Target, an MBL fold metallo-hydrolase from a Nitrososphaeria archaeon: MPYVYQGIEISWLGHASFYLKYSDMRIYFDPYKIKPKDKATHVFISHEHFDHLSIDDLKKIVKTDTNIIAPEPCRRQLSTLAMGVVKYVKAGEEYDLAGLRFKVVPAYNINKFREPGIVYHPKEARGVGYVVEVGGVKFYHTGDTDHIPEMKNLLVDVMFTPVSGTFVMTPEEAAEAVNEINPKIAIPMHYGAIVGSIKEVEEFKKKVKTQVVVLEKE

Starting design, a 92-residue minibinder: QLTPEEKAEKLEKAAAKLERAIQRMEQEGSSHEHREKLQDAFVEGAKLMDKAILEKYLGEMADAQDAKEEKRVAKKFLKQLRKELRHHRHHQ

Backbone model:
């Protein structure tokens, strides 16, 4: 059974994949290796890495009029999709698209190094997160990120935050970000599929001052 | 936790699966489906590695800009899988 927050169904589909259902809105984030729910009205994609952008998974949920929101680096792959209408976005922008308001936040690493001086998610790669308003509730999906300065003044009710520490915030860093933003609830993600485990979630819970809701994968 | 024998079997299967995915892309082309099967085989093998090795290779695969680069990273990782299998069996 899905978790319900203020009349909004929230489903964790594994890794960084989420599904929101409210009224006639059917919203997905970063579908990857999902068991599909309803056909989508909106799909938000944080960046082009294969564990966040999956054409095979998009085909399971996209209709002709589905709005797909993604940063420009996703264009090469998304241009191969037969259905859906793609809107390319960048950090700092705000939109109202088909009745859904959202803000685009940068998503990048500060201290997750591939090599000395080179991070896995540089800011220049244009990865993003999203603050999406559904039924008066603000959902922040961070994408793949560290605790970045742009988080400081976000108005967020529900935060989907990575916790695995591999390519993304560690449990401690994620807790610091959550405590700074002070959402109503935090929902950990980006664990259990490729990287991370319940151990990271338990460490996260110990350090967060906000209510943590740990969802079961659907 | 895997026994040494169970891990050796998984390493061997992962290497074989990755090799087959690479060969399919070389022989049949770089369709979306072929690339996703390569990525799946790659992830399966990477999960058997130490964290440092996993991070290095998953990072390289995630940054690959096209199918040619994905194949190159996959071939490099296949050599790593075979090396780990040899060392694992030798030191048992």
């Amino acid at each position: 059974m899905p978790y319900v927050y203020q009349g909004i169904e929230i489903s964790w589909l594994g890794h960084a994949s989420f599904y929101l259902k409210y009224s006639d809105m059917r919203i997905y984030f970063d579908p990857y290796k999902i068991k599909p729910k309803d056909k989508a009205t909106h799909v938000f994609i944080s960046h082009e890495h294969f564990d966040h952008l999956s054409i095979d998974d998009l085909k399971k949920i996209v209709k002709t009029d589905t709005n797909i929101i993604a940063p420009e680096p996703c264009r090469r792959q998304l241009s191969t999709l037969a259905m859906g209408v793609v809107k390319y976005v960048k950090a700092g922008e705000e939109y109202d698209l088909a009745g859904l308001r959202f803000k685009v936040v940068p998503a990048y690493n500060i201290n997750k190094f591939r090599e000395p001086g080179i991070v896995y998610h540089p800011k220049e790669a244009r990865g993003v997160g999203y603050v999406v308003e559904v039924g008066g509730v603000k959902f922040y999906h961070t994408g793949d990120t560290d605790h970045i300065p742009e988080m400081k003044n976000l108005l967020v009710d529900v935060m989907f935050t990575p916790v695995s520490g591999t390519f993304v915030m560690t449990p401690e860093e994620a807790a610091e970000a959550v405590n700074e933003i002070n959402p109503k609830i935090a929902i950990p993600m980006h664990y259990g599929a490729i990287v991370g485990s319940i151990k990271e979630v338990e460490e996260f819970k110990k350090k967060v001052k906000t209510q943590v809701v740990v969802l079961e994968k659907e | 936790q895997l026994t040494p024998e169970e891990k050796a079997e998984k390493l061997e299967k992962a290497a074989a699966k990755l090799e087959r995915a690479i060969q399919r892309m070389e022989q049949e082309g770089s369709s979306h489906e072929h690339r996703e099967k390569l990525q799946d085989a790659f992830v399966e093998g990477a999960k058997l590695m130490d964290k440092a090795i996993l991070e290095k290779y998953l990072g390289e695969m995630a940054d690959a800009q096209d199918a040619k680069e994905e194949k190159r990273v996959a071939k490099k990782f296949l050599k790593q899988l075979r090396k780990e299998l040899r060392h694992h069996r030798h030191h048992q």

The site lay mostly on target loops, which presented nonpolar side chains (F50, F167, I194, V195) among polar and charged ones (K33, H49, D51, R114), with I55 and D56 in a neighbouring helix. The binder faced it with helices 2 and 3. All structures and binding changes described here were computed, not observed experimentally.

The first candidate was K47R/L58Q. Binder K47, in helix 2, had hydrogen-bonded to the backbone of target A193, and L58, in helix 3, had rested against target F167 and I194. Following these mutations, predicted binding was severely impaired. The complex could not be modelled reliably, so contacts offered no explanation, although a polar amide plausibly suited that nonpolar patch poorly.

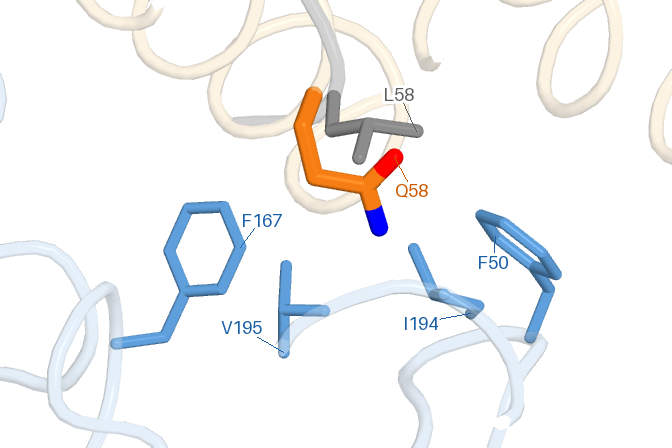
L58Q near target F50, F167, I194 and V195, with the old side chain gray, the new one orange and target residues blue. Only one of the repeated predictions is pictured each time, with dashes for its possible hydrogen bonds; the text follows the consensus of the predictions, so the two can differ.

A62Y replaced a small helix 3 residue that touched target H49. The variant was predicted to bind more strongly than the starting sequence and became the working design. Tyrosine reached target H49, F50, D51 and F167 and hydrogen-bonded to D51. An aromatic ring with a polar tip probably suited this mixed surface, outweighing the lost contact of binder L58 with target I194 and hydrogen bond of binder D63 to target H49.

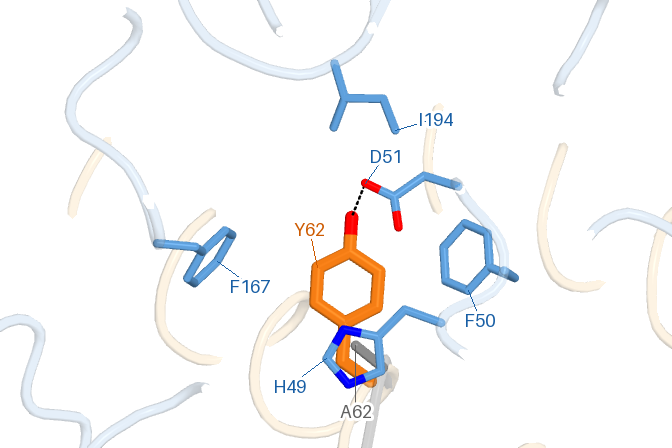
A62Y near target H49, F50, D51 and F167.

M61K/Y62F altered that tyrosine and the adjacent methionine, which lay against target F50. There was reason to expect much weaker binding. Phenylalanine kept the aromatic contacts but lost target D51, while lysine still met F50. The missing hydroxyl, the charge beside a nonpolar ring, or both could have been responsible.

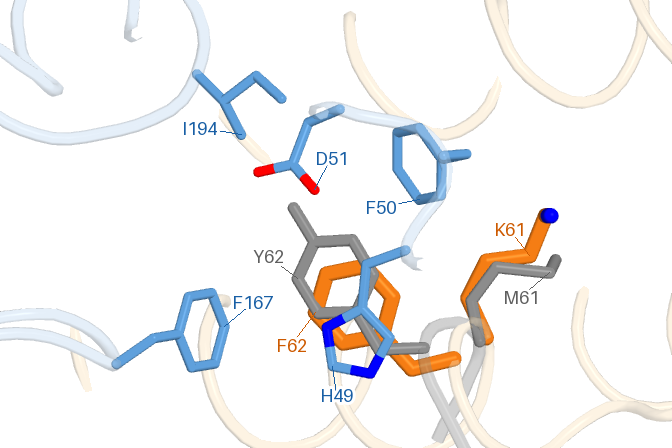
M61K/Y62F near target H49, F50, D51 and F167.

H32Q changed a helix 2 residue in contact with target I55. Introducing it produced no appreciable shift in predicted binding. Glutamine made the same contact, suggesting that the histidine ring was dispensable. H32 was retained.

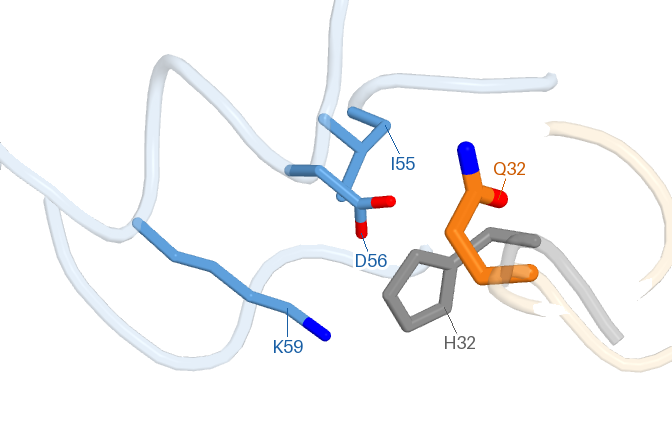
H32Q near target I55 and D56.

E36K/D40S removed two acids from helix 2. E36 had lain close to the like-charged target D56, and D40 had formed a salt bridge with target K33. The computed verdict was that binding worsened. Both replacements only grazed those partners, and binder H32 left target I55. Relieving charge repulsion apparently did not make up for the lost contacts.

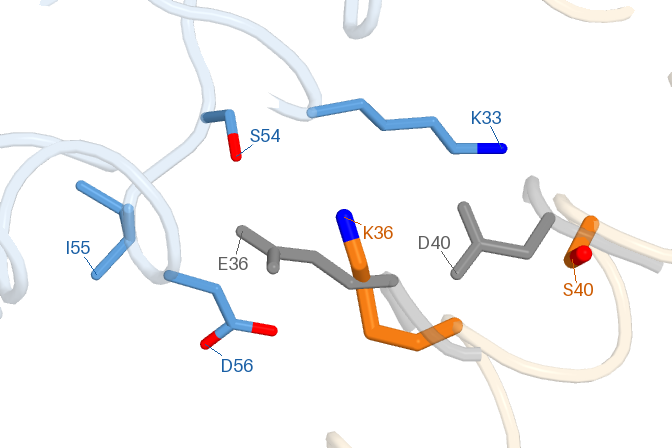
E36K/D40S near target K33, S54 and D56.

H32N/H91R changed the histidine beside target I55 and another, in helix 4, that had no persistent target contact. Following these mutations, modelled binding was essentially unchanged. N32 kept the contact and added a hydrogen bond to target T80, perhaps too exposed to contribute much, while R91 remained uninvolved. Neither was kept.

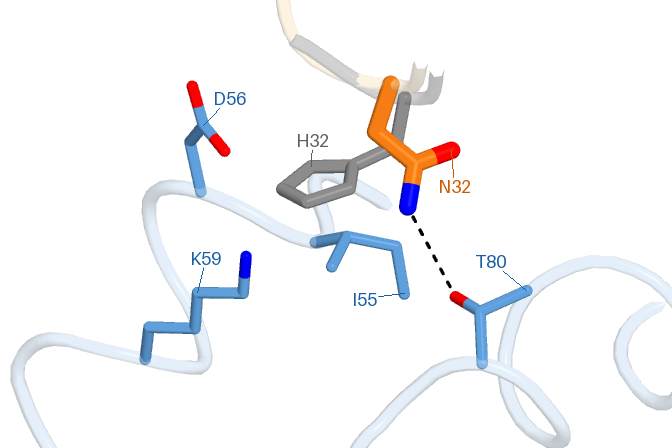
H32N near target I55 and T80.

E55K/E60D altered helix 3, where E55 had touched target T166 and F167 and E60 had no lasting partner. This variant was a stronger predicted binder than the working design and replaced it. K55 extended its packing to target Y120, D60 formed a salt bridge with target R114, and binder H32 gained a hydrogen bond to target T80. Added packing and charge pairing may both have helped, but their effects were not separated.

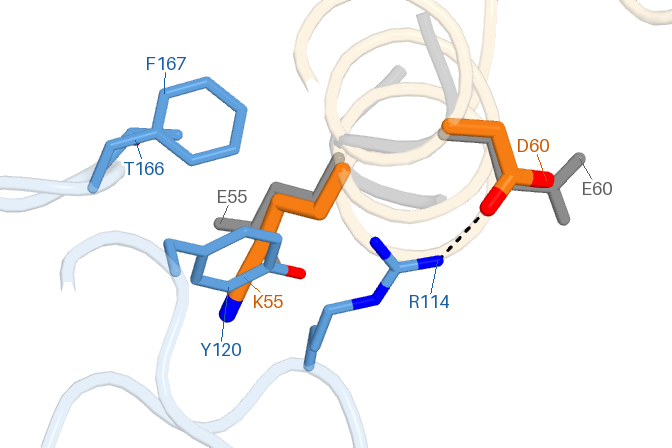
E55K/E60D near target R114, Y120, T166 and F167.

L58N/M61L replaced the helix 3 residues lying against target F167 and F50, respectively. Binding was expected to be far weaker. Both contacts persisted, although binder K55 lost target F167 amid small rearrangements nearby. A short, polar asparagine might cover an aromatic ring poorly, and branched leucine might fit less well than flexible methionine.

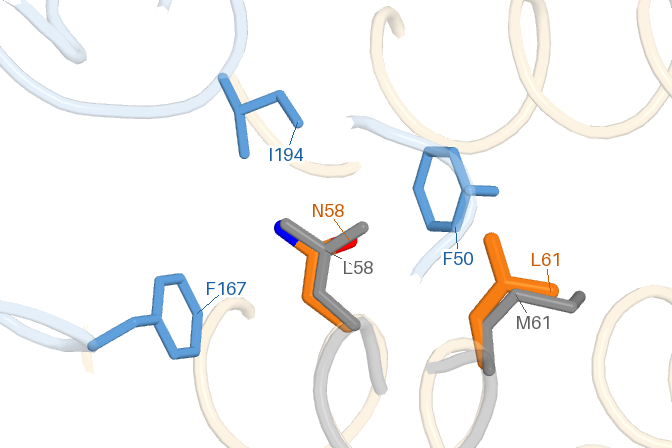
L58N/M61L near target F50, F167 and I194.

K47R alone lengthened the side chain that hydrogen-bonded to the backbone of target A193. Introducing it left predicted binding about level, and lysine stayed. Arginine touched target A193 and I194 and bonded to both backbones, evidently to little advantage. This tolerance pointed to L58Q as the likelier liability in the first candidate, although the background had since changed.

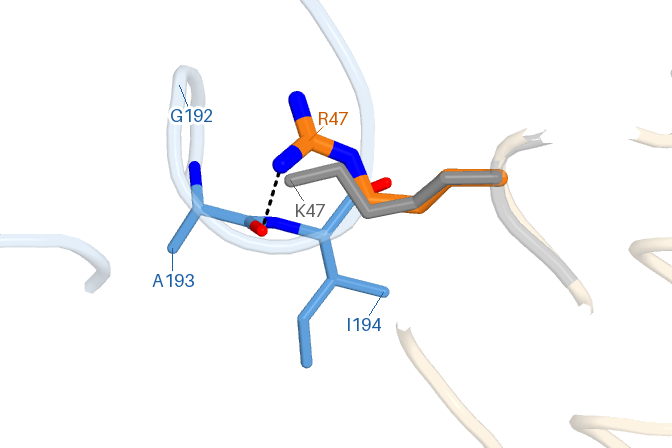
K47R near target G192, A193 and I194.

Q39R/K47Q changed the same lysine and a helix 2 glutamine that lay against target F50. Binding was computed to hold steady, and the pair was not adopted. R39 still met F50, and Q47 bonded to the backbone of target A193 and I194, while binder E36 lost its packing on target D56. Position 47 seemed to be served by a hydrogen-bond donor, charged or not.

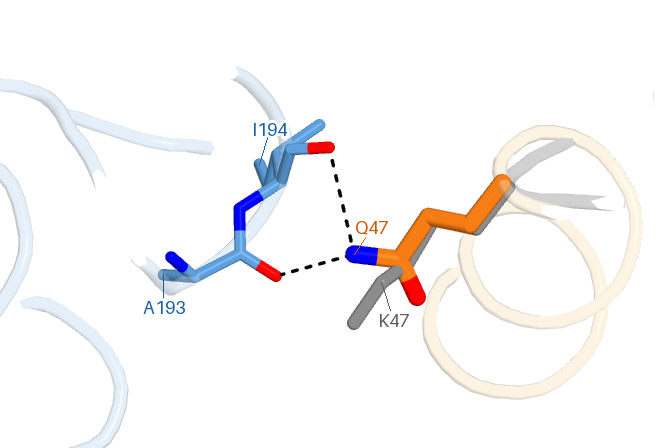
K47Q near target A193 and I194.

E33T/E70I replaced a helix 2 glutamate that only brushed target D56 and a helix 4 glutamate without a stable contact. Following these mutations, the complex showed improved predicted binding, and both entered the working design. T33 hydrogen-bonded to target D56, whereas I70 made no lasting contact. Binder L54 gained target V195, and the backbone of binder K55 bonded to target Y120 as K55 left target F167. Offering an aspartate a hydroxyl instead of another acid was a plausible benefit, though an indirect effect of I70 remained possible.

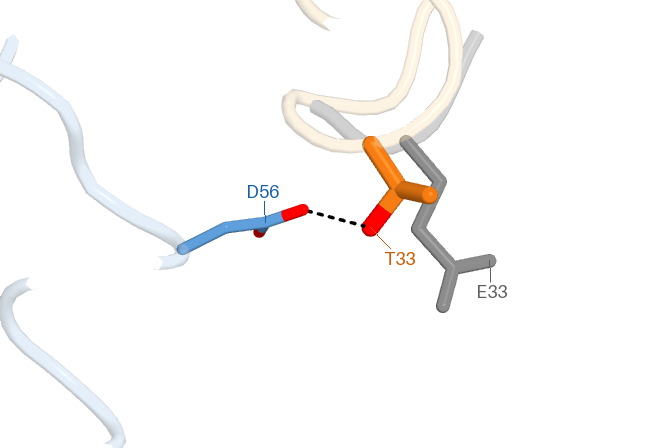
E33T near target D56.

K55T shortened the binder residue that touched target Y120 and T166 and made a backbone hydrogen bond to Y120. The variant was predicted to bind much like the working design, which was kept. Threonine contacted target Y120, T166 and F167, but the hydrogen bond disappeared and binder L54 left target F167 and V195. A positive charge therefore seemed unnecessary here.

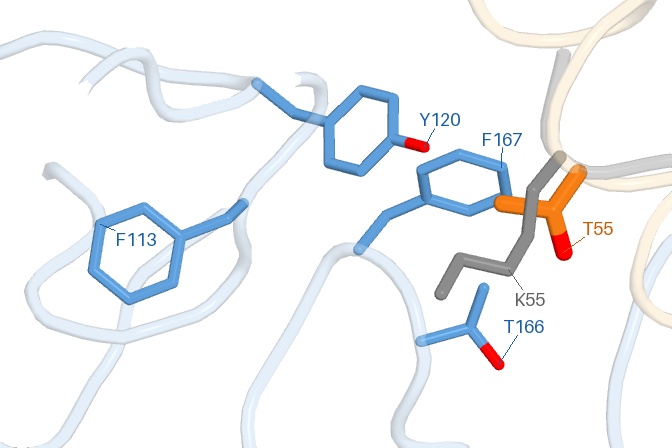
K55T near target F113, Y120, T166 and F167.

M61L/Y62A replaced the methionine on target F50 and the tyrosine spanning target H49, F50, D51 and F167. There was reason to expect weaker binding. L61 still met F50, but A62 reached only H49 and F50, and binder L54 lost target V195. The result was consistent with the earlier benefit of tyrosine, although M61L may have contributed.

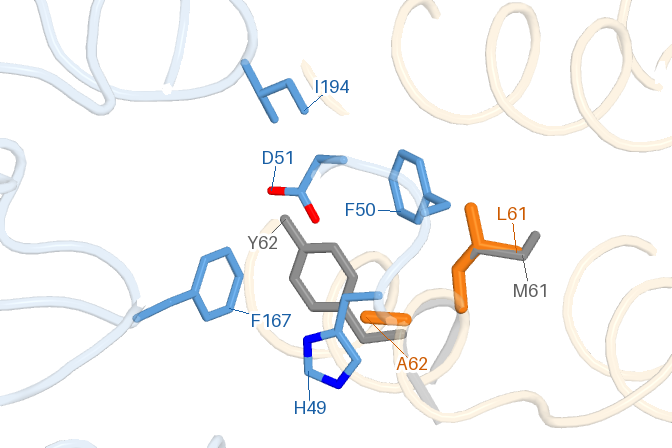
M61L/Y62A near target H49, F50, D51 and F167.

K51Y/L54P altered helix 3, where K51 had touched target T166 and L54 had rested on target F167 and V195. Introducing the pair brought a steep decline in predicted binding. Y51 moved to target I194 and bonded to its backbone, P54 made no persistent contact, and binder K55 shifted from target Y120 and T166 to R114. Proline, which lacks a backbone amide hydrogen, may have distorted the helix, but it was not tested alone.

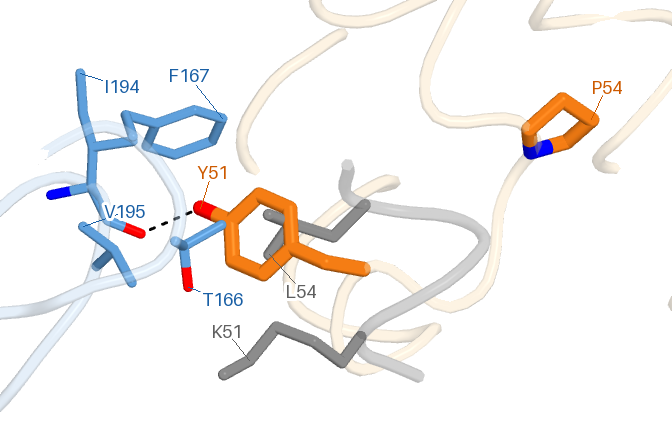
K51Y/L54P near target T166, F167, I194 and V195.

E36I/Q65M changed a binder loop glutamine that grazed target R76, along with E36. Despite lying near the acidic target D56 and D57, that glutamate had hydrogen-bonded to target S54 and the backbone of I55 and D56. Computed binding worsened greatly. I36 only skimmed S54 and D56, and M65 stayed marginal. Isoleucine's inability to make side-chain hydrogen bonds was a possible cause, though Q65M could not be excluded.

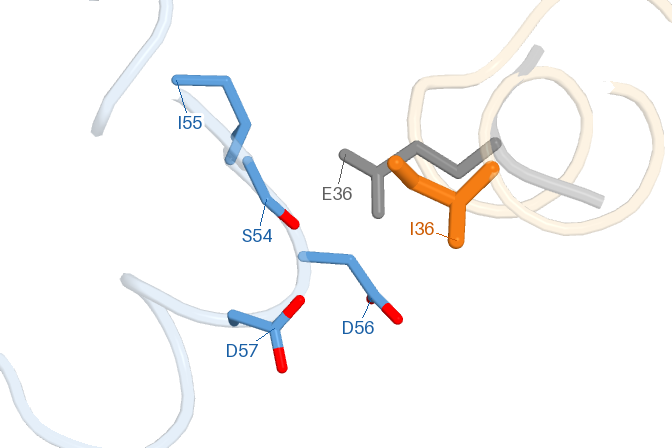
E36I near target S54, I55, D56 and D57.

E36Y replaced the same hydrogen-bonding glutamate on its own. Following this mutation, predicted binding was about the same, and E36 was retained. Tyrosine lay against target K33, D56 and D57 and hydrogen-bonded to D57, while binder H32 gained target Q77. New contacts and reduced repulsion may have balanced the lost bonds.

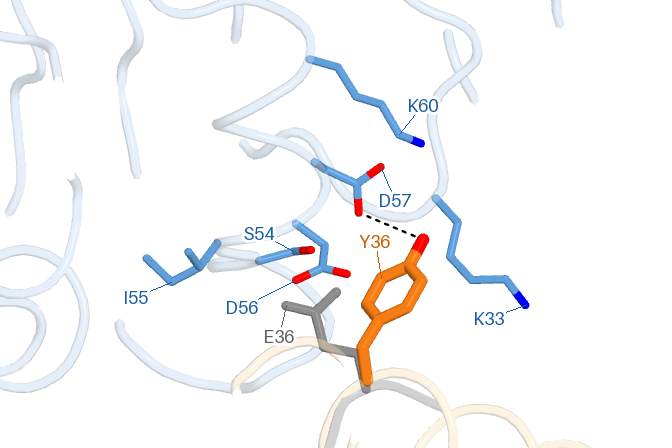
E36Y near target K33, S54, D56 and D57.

E36S/K47R changed that glutamate and the lysine contacting target A193 and I194. The variant was comparable to the working design in modelled binding and was not carried forward. S36 hydrogen-bonded to target K33, and R47 reproduced the lysine's contacts. Position 36 thus appeared to accept very different sizes when some hydrogen bond remained.

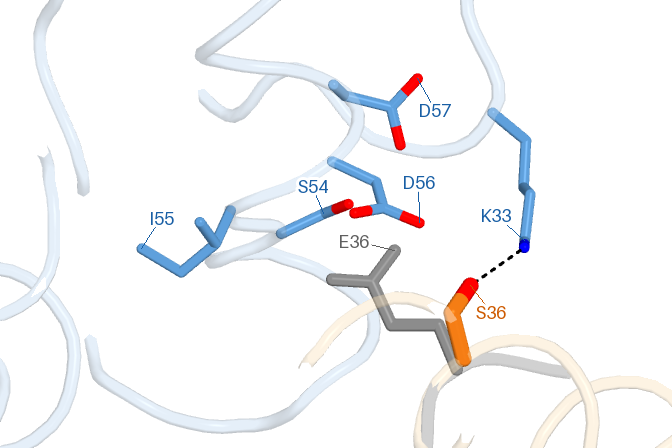
E36S near target K33, S54 and D56.

K51H/M61Y replaced the helix 3 residues touching target T166 and F50, respectively. Binding was expected to be much weaker. Both contacts survived, and H51 added a hydrogen bond to T166. In helix 2, however, binder H32 traded its bond to target T80 for one to D56, T33 lost its bond to target D56, and R35 approached the like-charged target R76. The rigid rings may have displaced the binder, but local contacts did not explain the loss.

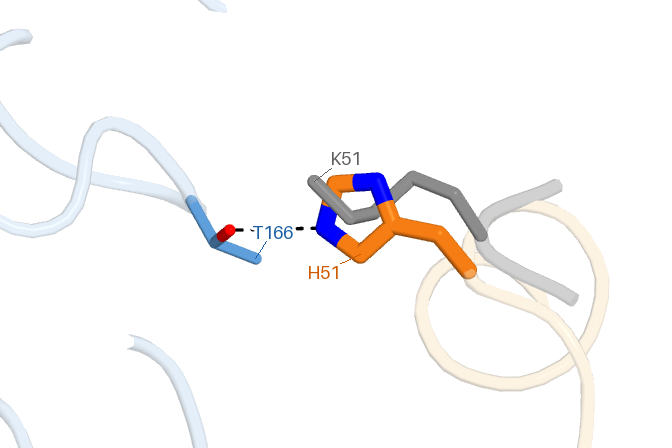
K51H near target T166.

The best design carried E33T/E55K/E60D/A62Y/E70I. It was predicted to bind far better than the starting design, with a confidently modelled interface.

Its sequence was: QLTPEEKAEKLEKAAAKLERAIQRMEQEGSSHTHREKLQDAFVEGAKLMDKAILKKYLGDMYDAQDAKEIKRVAKKFLKQLRKELRHHRHHQ

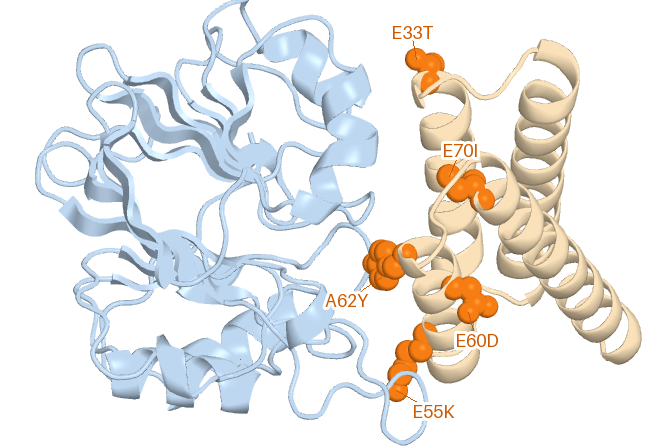
The final complex, with the target pale blue, the binder pale orange and side chains differing from the start as orange spheres.

For this target, the predictions favored a tyrosine at binder position 62, covering target H49, F50 and F167 while hydrogen-bonding to D51. This was the only gain traced to a single mutation. Around it, they favored nonpolar side chains at binder L54, L58 and M61, against target V195, F167 and F50. Every candidate altering one of these fared worse, though always with a second mutation. Binder V43, on target F50 and I194, was never varied.

At the polar margins, the favored design paired binder D40 with target K33, binder D60 and D63 with target R114, and binder T33 with target D56. Binder positions 36 and 47 appeared to accept various hydrogen-bonding side chains, and positions 32, 39 and 55 tolerated the polar alternatives tried in the working design. Subject to the ambiguity of paired mutations, the predictions argued against polar residues at 58, proline within helix 3, replacing K51 or M61, and stripping hydrogen-bonding or salt-bridging groups from 36, 40 and 62.